Sequence changes in a minibinder against an AbiEi antitoxin domain protein

The target is an AbiEi antitoxin C-terminal domain-containing protein from Micrococcales.

Target sequence: MSVPDPAHVLLSADTQVAWPTRREDVARVMVLPRGATVALADRRPGGRGRLRRAAGRLGVRVDAEYIVLPTWGHATFVAADDPATVRWLLSTFTTTPPRVTRGTYLIEALQRATQRAGGTRAGAVVILRVTGALVPGRILVGTRR

Starting binder sequence: MNLYKELRDGVTLDKDDKVTPESREFIRSKLPNVEEIFEAKDDEGNIWVIIRMKGGVMFIPKN

A model of the two together, with the target as the first chain:
């Protein structure tokens, strides 16, 4: 991989990063003390629901959610999962990863759609929902209960 | 407008591989709510400039 790990860069170096599909990672989260910061990660489209369900199963309170753009392996942004931030990034900022990927094409298409949606609140919410469904990289940051 | 390209082209490192003060000012002039600017290395030893903002984190490669 030719980019720093998005989860470790987003959080302190000591933050526990866990992939809920991996049994080792789940076990490690389950034994963390109350109040420990945990990052749950997913690299597939539709990860918002999966990570929220995993947080519920693992006793993790959701503190923040992030989208990794354009993909985990070619990240140029790790953006807060909220309409204003995502709209700003897609309408103002062009990402150019070191390698051309399907993620690059997808981001360019989302940027064009964002520009056509204009500045409306409804358009921003739609763009966020579509972006979250299509963009494969997500991080949920939480606190162990 | 290609803000990412502007930042990538305009951000420079000093001889110790640290973001220069001029580049820090440049970054803050282009991006809202910058909280932290630092350097990181990837597994291949390449230097990346990391910009933490209120809304997220940006990764800028420096060869």
């Amino acid at each position: 991989m030719s980019v720093p790990d998005p989860a470790h860069v987003l959080l302190s170096a000591d933050t526990q990063v866990a992939w809920p599909t991996r049994r080792e990672d789940v076990a490690r989260v389950m034994v963390l003390p109350r109040g420990a910061t945990v990052a749950l990660a997913d690299r597939r489209p539709g990860g918002r629901g999966r990570l929220r369900r995993a947080a519920g199963r693992l006793g993790v309170r959701v503190d923040a959610e992030y989208i990794v753009l354009p993909t985990w392996g070619h990240a140029t942004f790790v953006a807060a999962d909220d309409p204003a931030t995502v709209r700003w990034l897609l309408s103002t900022f062009t990402t150019t990863p070191p390698r051309v990927t399907r993620g690059t094409y997808l981001i360019e298409a989302l940027q064009r759609a964002t520009q056509r949606a204009g500045g409306t609140r409804a358009g921003a919410v739609v763009i966020l929902r579509v972006t979250g469904a299509l963009v494969p990289g997500r991080i949920l940051v939480g606190t162990r209960r | 407008m290609n803000l990412y390209k502007e930042l990538r082209d305009g951000v420079t490192l000093d001889k110790d591989d640290k973001v220069t003060p001029e580049s820090r000012e440049f970054i803050r002039s282009k991006l809202p709510n910058v909280e932290e600017i630092f350097e990181a290395k990837d597994d291949e030893g390449n230097i990346w400039v990391i910009i933490r903002m209120k809304g997220g984190v940006m990764f800028i490669p420096k060869n």

All structures and effects on binding described here are computed, not measured.

Design 1. In the starting binder, the first parent, loop residue P32 rests against target W88. Binder F59, on strand 3, contacts target V3, P4, P6, V9, T76 and V78 and shares a backbone hydrogen bond with T76. What follows from P32D with F59R?

Prediction: The modelled interface deteriorates, and the binder has no reliable placement on the target. Both changes bring charge to largely nonpolar surfaces, a likely cost, but their effects cannot be separated.

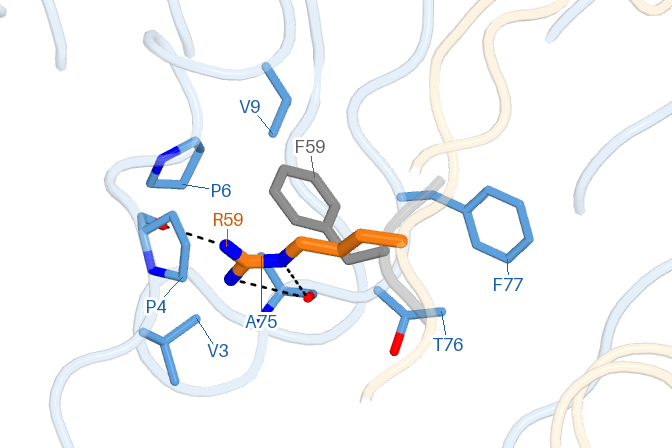
Binder F59R near target V3, P4, P6, V9 and T76, with the old side chain gray, the new one orange and target residues blue. Each close-up shows one of several predicted models, with close polar atoms joined by dashes; the text counts only contacts that most of the models share.

Design 2. Binder R8, in helix 1, only grazes target T96. How does R8K compare with the parent?

Prediction: The change is predicted to be neutral and is not kept. K8 makes no lasting target contact, while binder D42 picks up target P4. Exchanging positive side chains at the margin of the interface probably alters little.

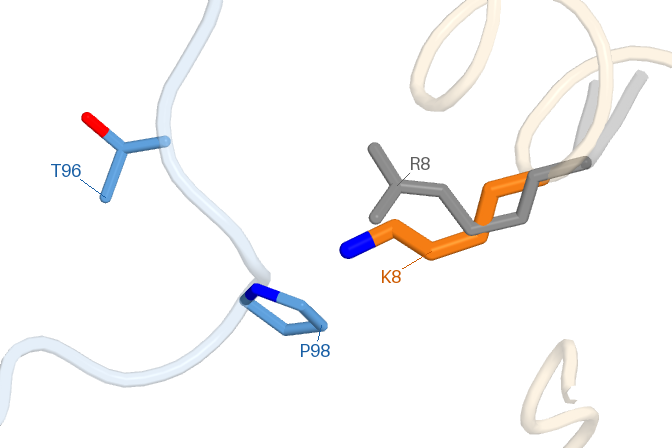
Binder R8K with target T96 and P98.

Design 3. Binder I50, on strand 2, lightly brushes target V9, which also belongs to the patch under binder F59. What is the effect of I50T with F59V?

Prediction: The pair is computed to be unfavorable, and no dependable binding arrangement emerges. Each change removes nonpolar surface near target V9, so either or both could be responsible.

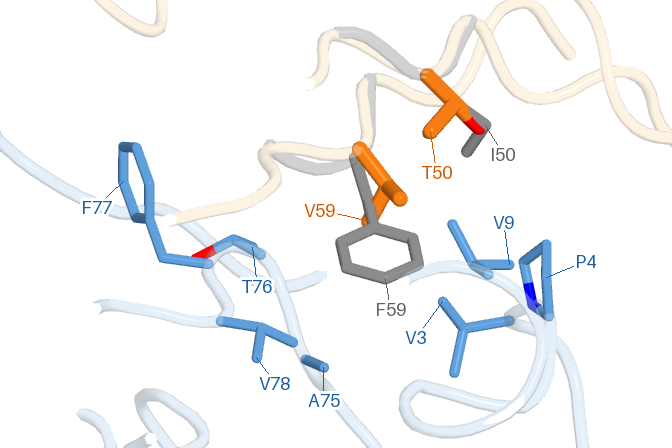
Binder F59V and I50T, overlaid on the parent's pose, with target V3, P4, V9, T76 and V78.

Design 4. Binder W48, on strand 2, lies against target V3 and P4, and binder M58, on strand 3, against target F77 and F93. What happens with W48N and M58I?

Prediction: The changes are predicted to be tolerated, and the parent stays. N48 retains target P4, and I58 still meets target F77 and F93. Binder A40 and D43 gain contact with target P4 and S2, respectively, while binder R52 loses its hydrogen bond to target V9 and binder F59 loses target V3. These gains and losses may offset each other.

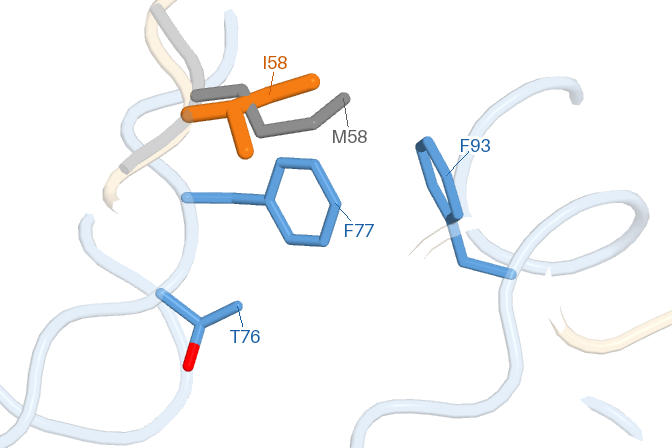
Binder M58I beside target T76, F77 and F93.

Design 5. The ring of binder F59 lies between the target's N-terminal segment and its strand residues T76 and V78. What does F59V do alone?

Prediction: Predicted affinity is lower, and the binder cannot be placed with confidence. This change is therefore enough to do harm without I50T. Valine is hydrophobic and suits a strand, but is probably too short to span this patch.

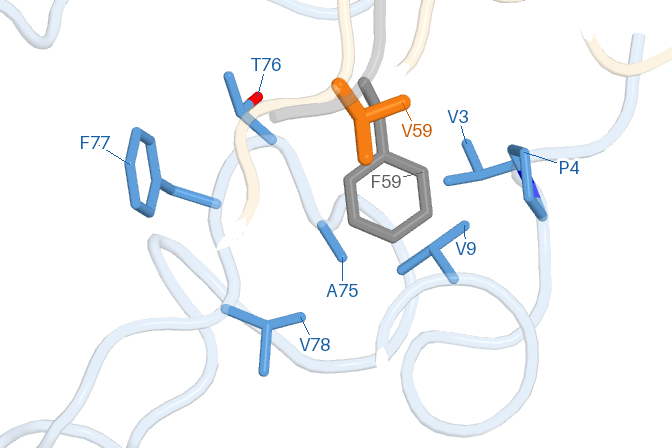
Binder F59V among target V3, P4, V9, T76 and V78.

Design 6. Binder W48 and F59 both contact target V3 and P4, with F59 also reaching the target strand. How does W48Y with F59R fare?

Prediction: The combination is predicted to be damaging and yields no trustworthy pose. F59R, shared with design 1, is the likelier cause because burying a charge is costly, although neither change is tested alone.

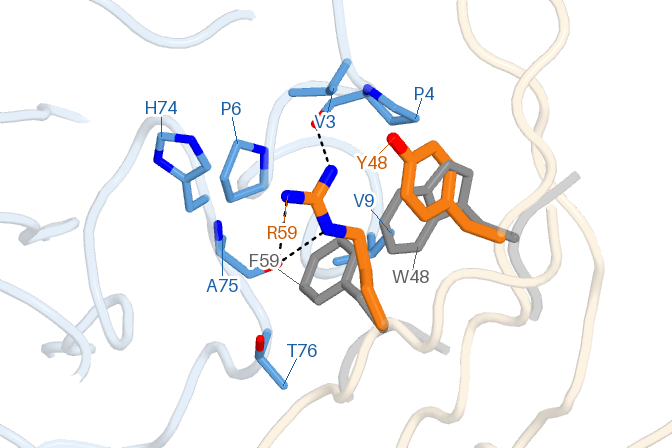
Binder F59R and W48Y near target V3, P4, P6, V9 and T76.

Design 7. Binder G55, in the loop before strand 3, forms a backbone hydrogen bond with target A80. What comes of G55N?

Prediction: Predicted affinity is about the same, and the change is not carried forward. N55 preserves the bond and adds contact with target T85. Asparagine can adopt turn conformations often occupied by glycine, which may explain the tolerance.

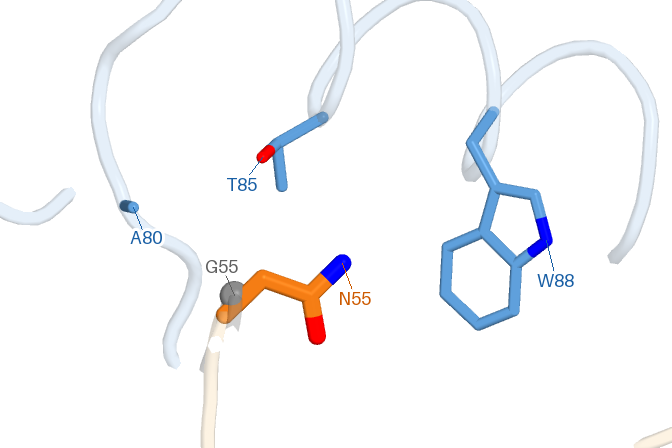
Binder G55N with target A80, T85 and W88.

Design 8. Binder I50 sits just within reach of target V9. How does the interface respond to I50L?

Prediction: The modelled interface is about as good as before, so the parent remains. L50 settles more firmly against target V9, but rearranging a nonpolar side chain of the same size apparently adds little.

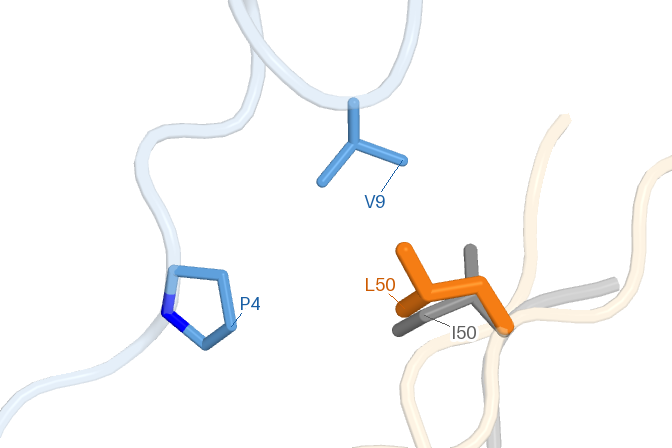
Binder I50L next to target P4 and V9.

Design 9. Binder D42, on strand 1, contacts target V3, while binder G56, on strand 3, skims target V78 and A79. What results from D42G with G56V?

Prediction: The modelled interface improves greatly, and this design becomes the parent. V56 rests against target W88, and G42 has only glancing contact with target S2 and P4. The backbones of binder D43 and E44 now hydrogen-bond to target S2, and binder A40 meets target P4, though binder V57 loses target L10. Valine plausibly buries part of the tryptophan ring, while glycine may let the adjoining loop approach the target's N-terminus. Neither change can be credited alone.

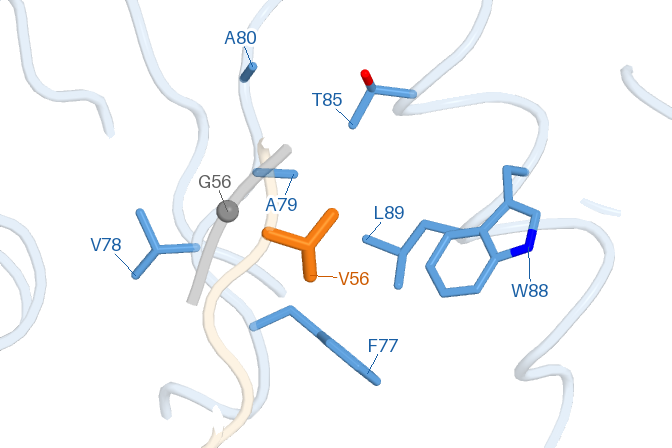
Binder G56V with target V78, A79, T85, W88 and L89.

Design 10. In this parent, binder Y4 in helix 1 touches target T76, and binder F59 contacts target V3, P4, P6, V9 and A75 through V78. What do Y4F and F59W do together?

Prediction: They are predicted to be deleterious. F4 keeps target T76 and adds F93, whereas W59 holds the backbone bond but loses target V3 and A75. Binder A40 also leaves target P4, and binder E44 loses its bond to target S2. The larger ring may displace the target's N-terminal segment, though removing the tyrosine hydroxyl could also matter.

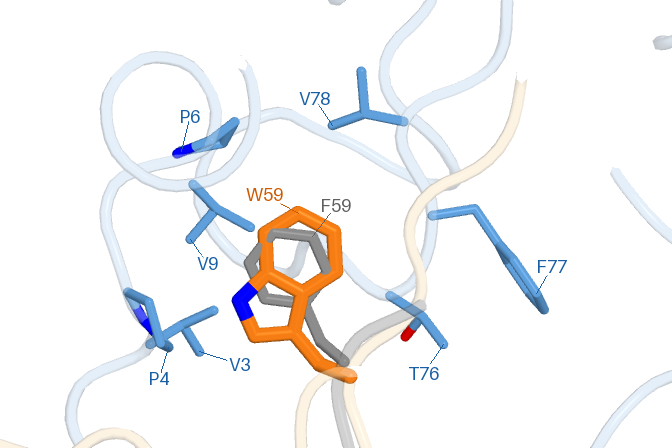
Binder F59W among target V3, P4, P6, V9, T76 and V78.

Design 11. Binder loop residue D43 hydrogen-bonds through its backbone to target S2. What is expected of the charge reversal D43K?

Prediction: Predicted affinity is higher, and D43K is carried forward. K43 keeps the same bond. Neighboring binder E44 now uses its side chain instead of its backbone, bonding to both the backbone and the side chain of target S2. No salt bridge to the target appears, so the lysine may act indirectly by reorienting the loop.

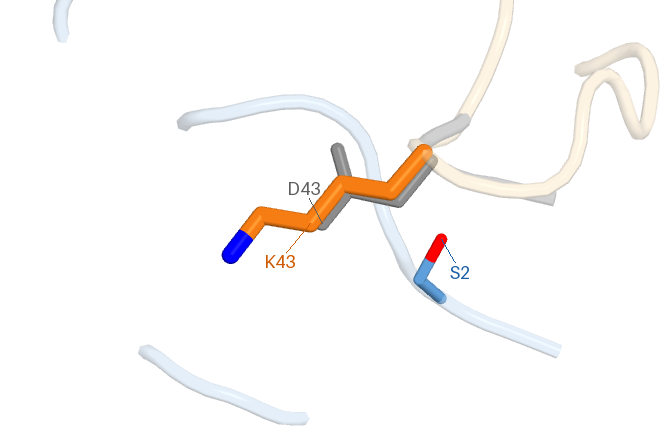
Binder D43K beside target S2.

Design 12. Binder N2 has faint contact with target T95, and binder R52, on strand 2, hydrogen-bonds to the backbone of target V9 and L10. How does N2G with R52N compare?

Prediction: The modelled interface deteriorates sharply. G2 still grazes target T95, but N52 has no stable target contact. Binder Y4 loses target F93, binder F59 loses target A75, and binder E44 loses its bond to the backbone of target S2. Asparagine is probably too short to reach the carbonyls that arginine engages, although a contribution from N2G cannot be excluded.

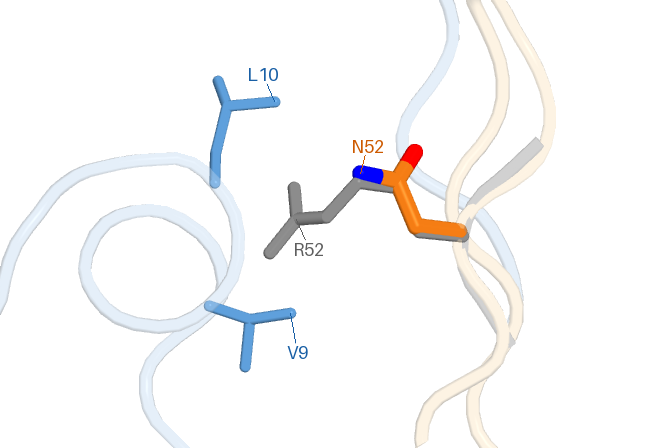
Binder R52N with target V9 and L10.

Design 13. Binder L3, in helix 1, leans on target F93, and binder I50 now sits against target V9. What follows from L3F with I50V?

Prediction: Predicted affinity is lower. F3 contacts target T92 as well as F93, V50 retains target V9, and binder L7 and F38 gain target F93 and V9, respectively. However, binder E44 loses its bond to the side chain of target S2, and binder F59 loses target P6. The added packing may come at the expense of fit along the target's N-terminal segment.

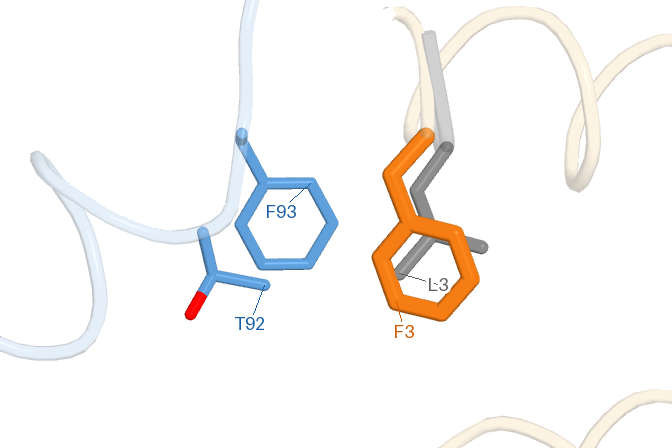
Binder L3F next to target T92 and F93.

Design 14. The binder's terminal residues, M1 and N63, make no consistent contact with the target. What is the effect of M1S with N63I?

Prediction: The pair is predicted to be beneficial, and both changes enter the parent. S1 only brushes target T94, and I63 still has no lasting target contact. The contacts do not explain the gain.

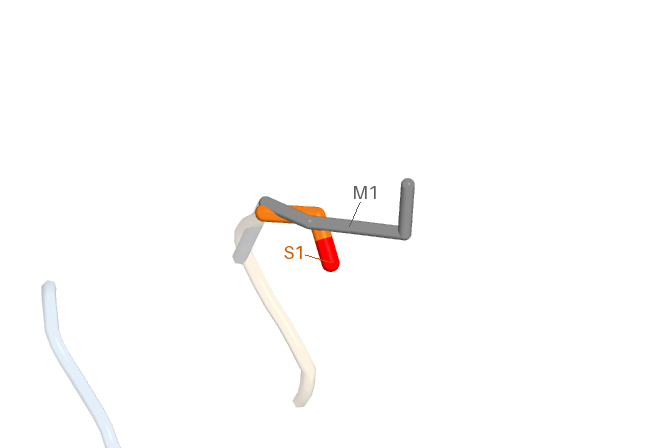
Binder M1S, with no target residue near enough to be drawn.

Design 15. Binder N46, on strand 2, touches target M1 and hydrogen-bonds to the backbone of target S2, while binder F59 occupies its broad nonpolar patch. What happens with N46D and F59L?

Prediction: The pair is predicted to be tolerated but is not kept. D46 retains the bond and loses target M1. L59 keeps its backbone bond but contacts only target V9, T76 and F77. Binder K43 gains a backbone-to-backbone bond with target S2 as binder E44 loses its bonds there. Leucine may reach far enough where valine does not, though the different parent and the accompanying change limit that comparison.

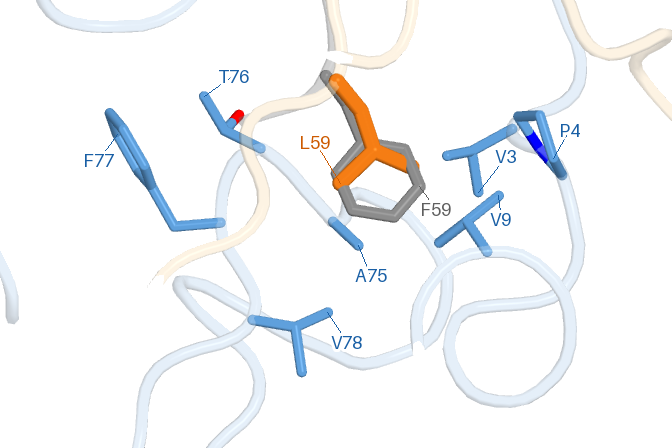
Binder F59L among target V3, P4, V9, T76 and F77.

Design 16. Binder L3 contacts target F93, and binder A40, on strand 1, contacts target P4. How does L3F with A40W fare?

Prediction: The result is predicted to be neutral, leaving the parent in place. F3 again adds target T92, W40 spreads across target S2, V3 and P4, and binder E44 gains target M1. Meanwhile, binder W48 loses target M1 and S2, and binder I50 loses target V9. The new tryptophan seems largely to trade contacts with its neighbors.

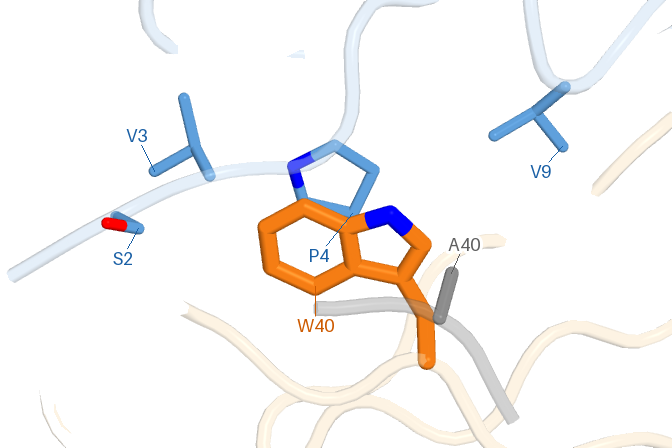
Binder A40W with target S2, V3, P4 and V9.

Design 17. The small side chain of binder A40 faces target P4. What does A40Y do alone?

Prediction: It is computed to be unfavorable. Y40 still meets target P4, but binder K43 and R52 lose hydrogen bonds to target S2 and L10, respectively, and binder F59 loses target V3. Size alone is an unlikely explanation, since tryptophan is tolerated alongside L3F. Tyrosine may disturb its neighbors without supplying replacement contacts.

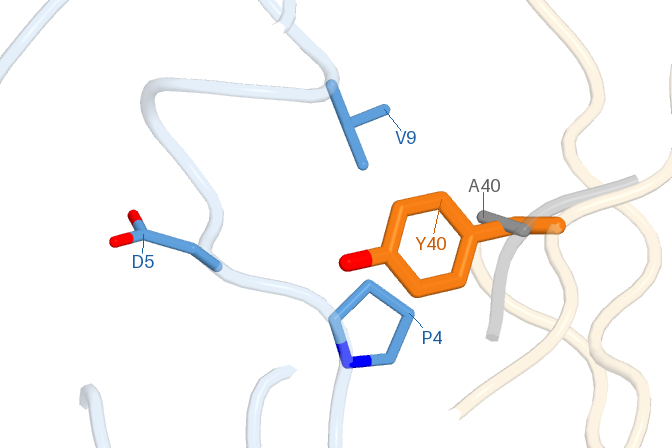
Binder A40Y near target P4, D5 and V9.

Design 18. Binder N2 now rests on target T95, while binder N46 contacts target M1 and bonds to the backbone of target S2. What comes of N2Y with N46F?

Prediction: Predicted affinity is much lower. Y2 only skims target T95. F46 keeps target M1 but its side chain cannot hydrogen-bond, and binder K43 also loses its bond to target S2. Disruption of this polar network is a plausible cause, though the changes are not tested separately.

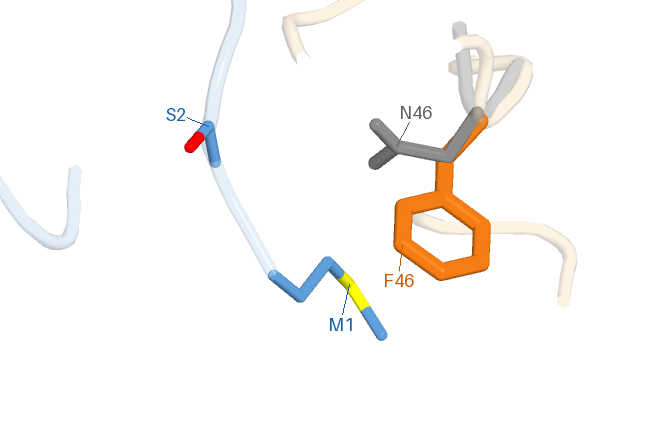
Binder N46F beside target M1 and S2.

Design 14 is the best overall, with a confidently modelled interface that is predicted to be far more favorable than that of the starting binder. It carries M1S, D42G, D43K, G56V and N63I.

Final binder sequence: SNLYKELRDGVTLDKDDKVTPESREFIRSKLPNVEEIFEAKGKEGNIWVIIRMKGVVMFIPKI

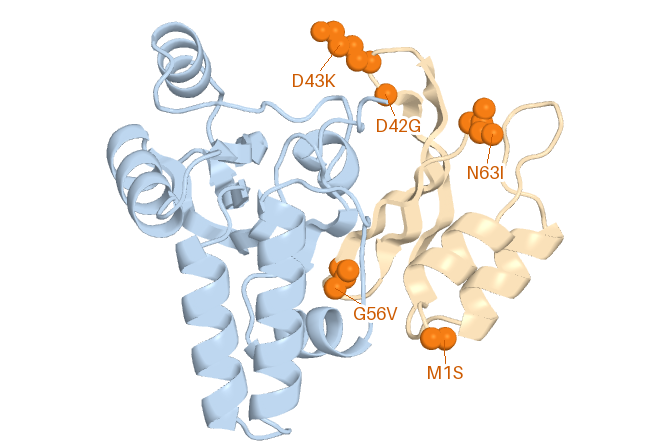
The whole final complex, with the target pale blue, the binder pale orange and side chains that differ from the start as orange spheres.

The predictions favor a binder that pairs with the target's strand, through backbone hydrogen bonds from binder G55, V57 and F59 to target A80, V78 and T76, respectively. Nonpolar side chains surround this pairing. Phenylalanine at binder position 59 covers the patch around target P4, V9 and V78, with leucine tolerated in one combination. Binder V56 and P32 meet target W88, binder M58 and L3 meet target F93, and isoleucine or leucine at binder position 50 suits target V9.

They also favor a long hydrogen-bond donor, arginine, at binder position 52, reaching the backbone of target V9 and L10. Around target S2, the preferred arrangement has binder glycine at 42, lysine at 43, glutamate at 44 and a hydrogen-bonding side chain at 46. Binder W48 lies along the same segment but appears more replaceable.

The clearest binder changes to avoid are F59V and A40Y, each predicted to be damaging alone. F59R, F59W, R52N and N46F are suspect on the evidence of paired changes. Extra aromatic bulk brings no predicted advantage in these designs, where it tends to displace existing contacts with the target's N-terminal segment.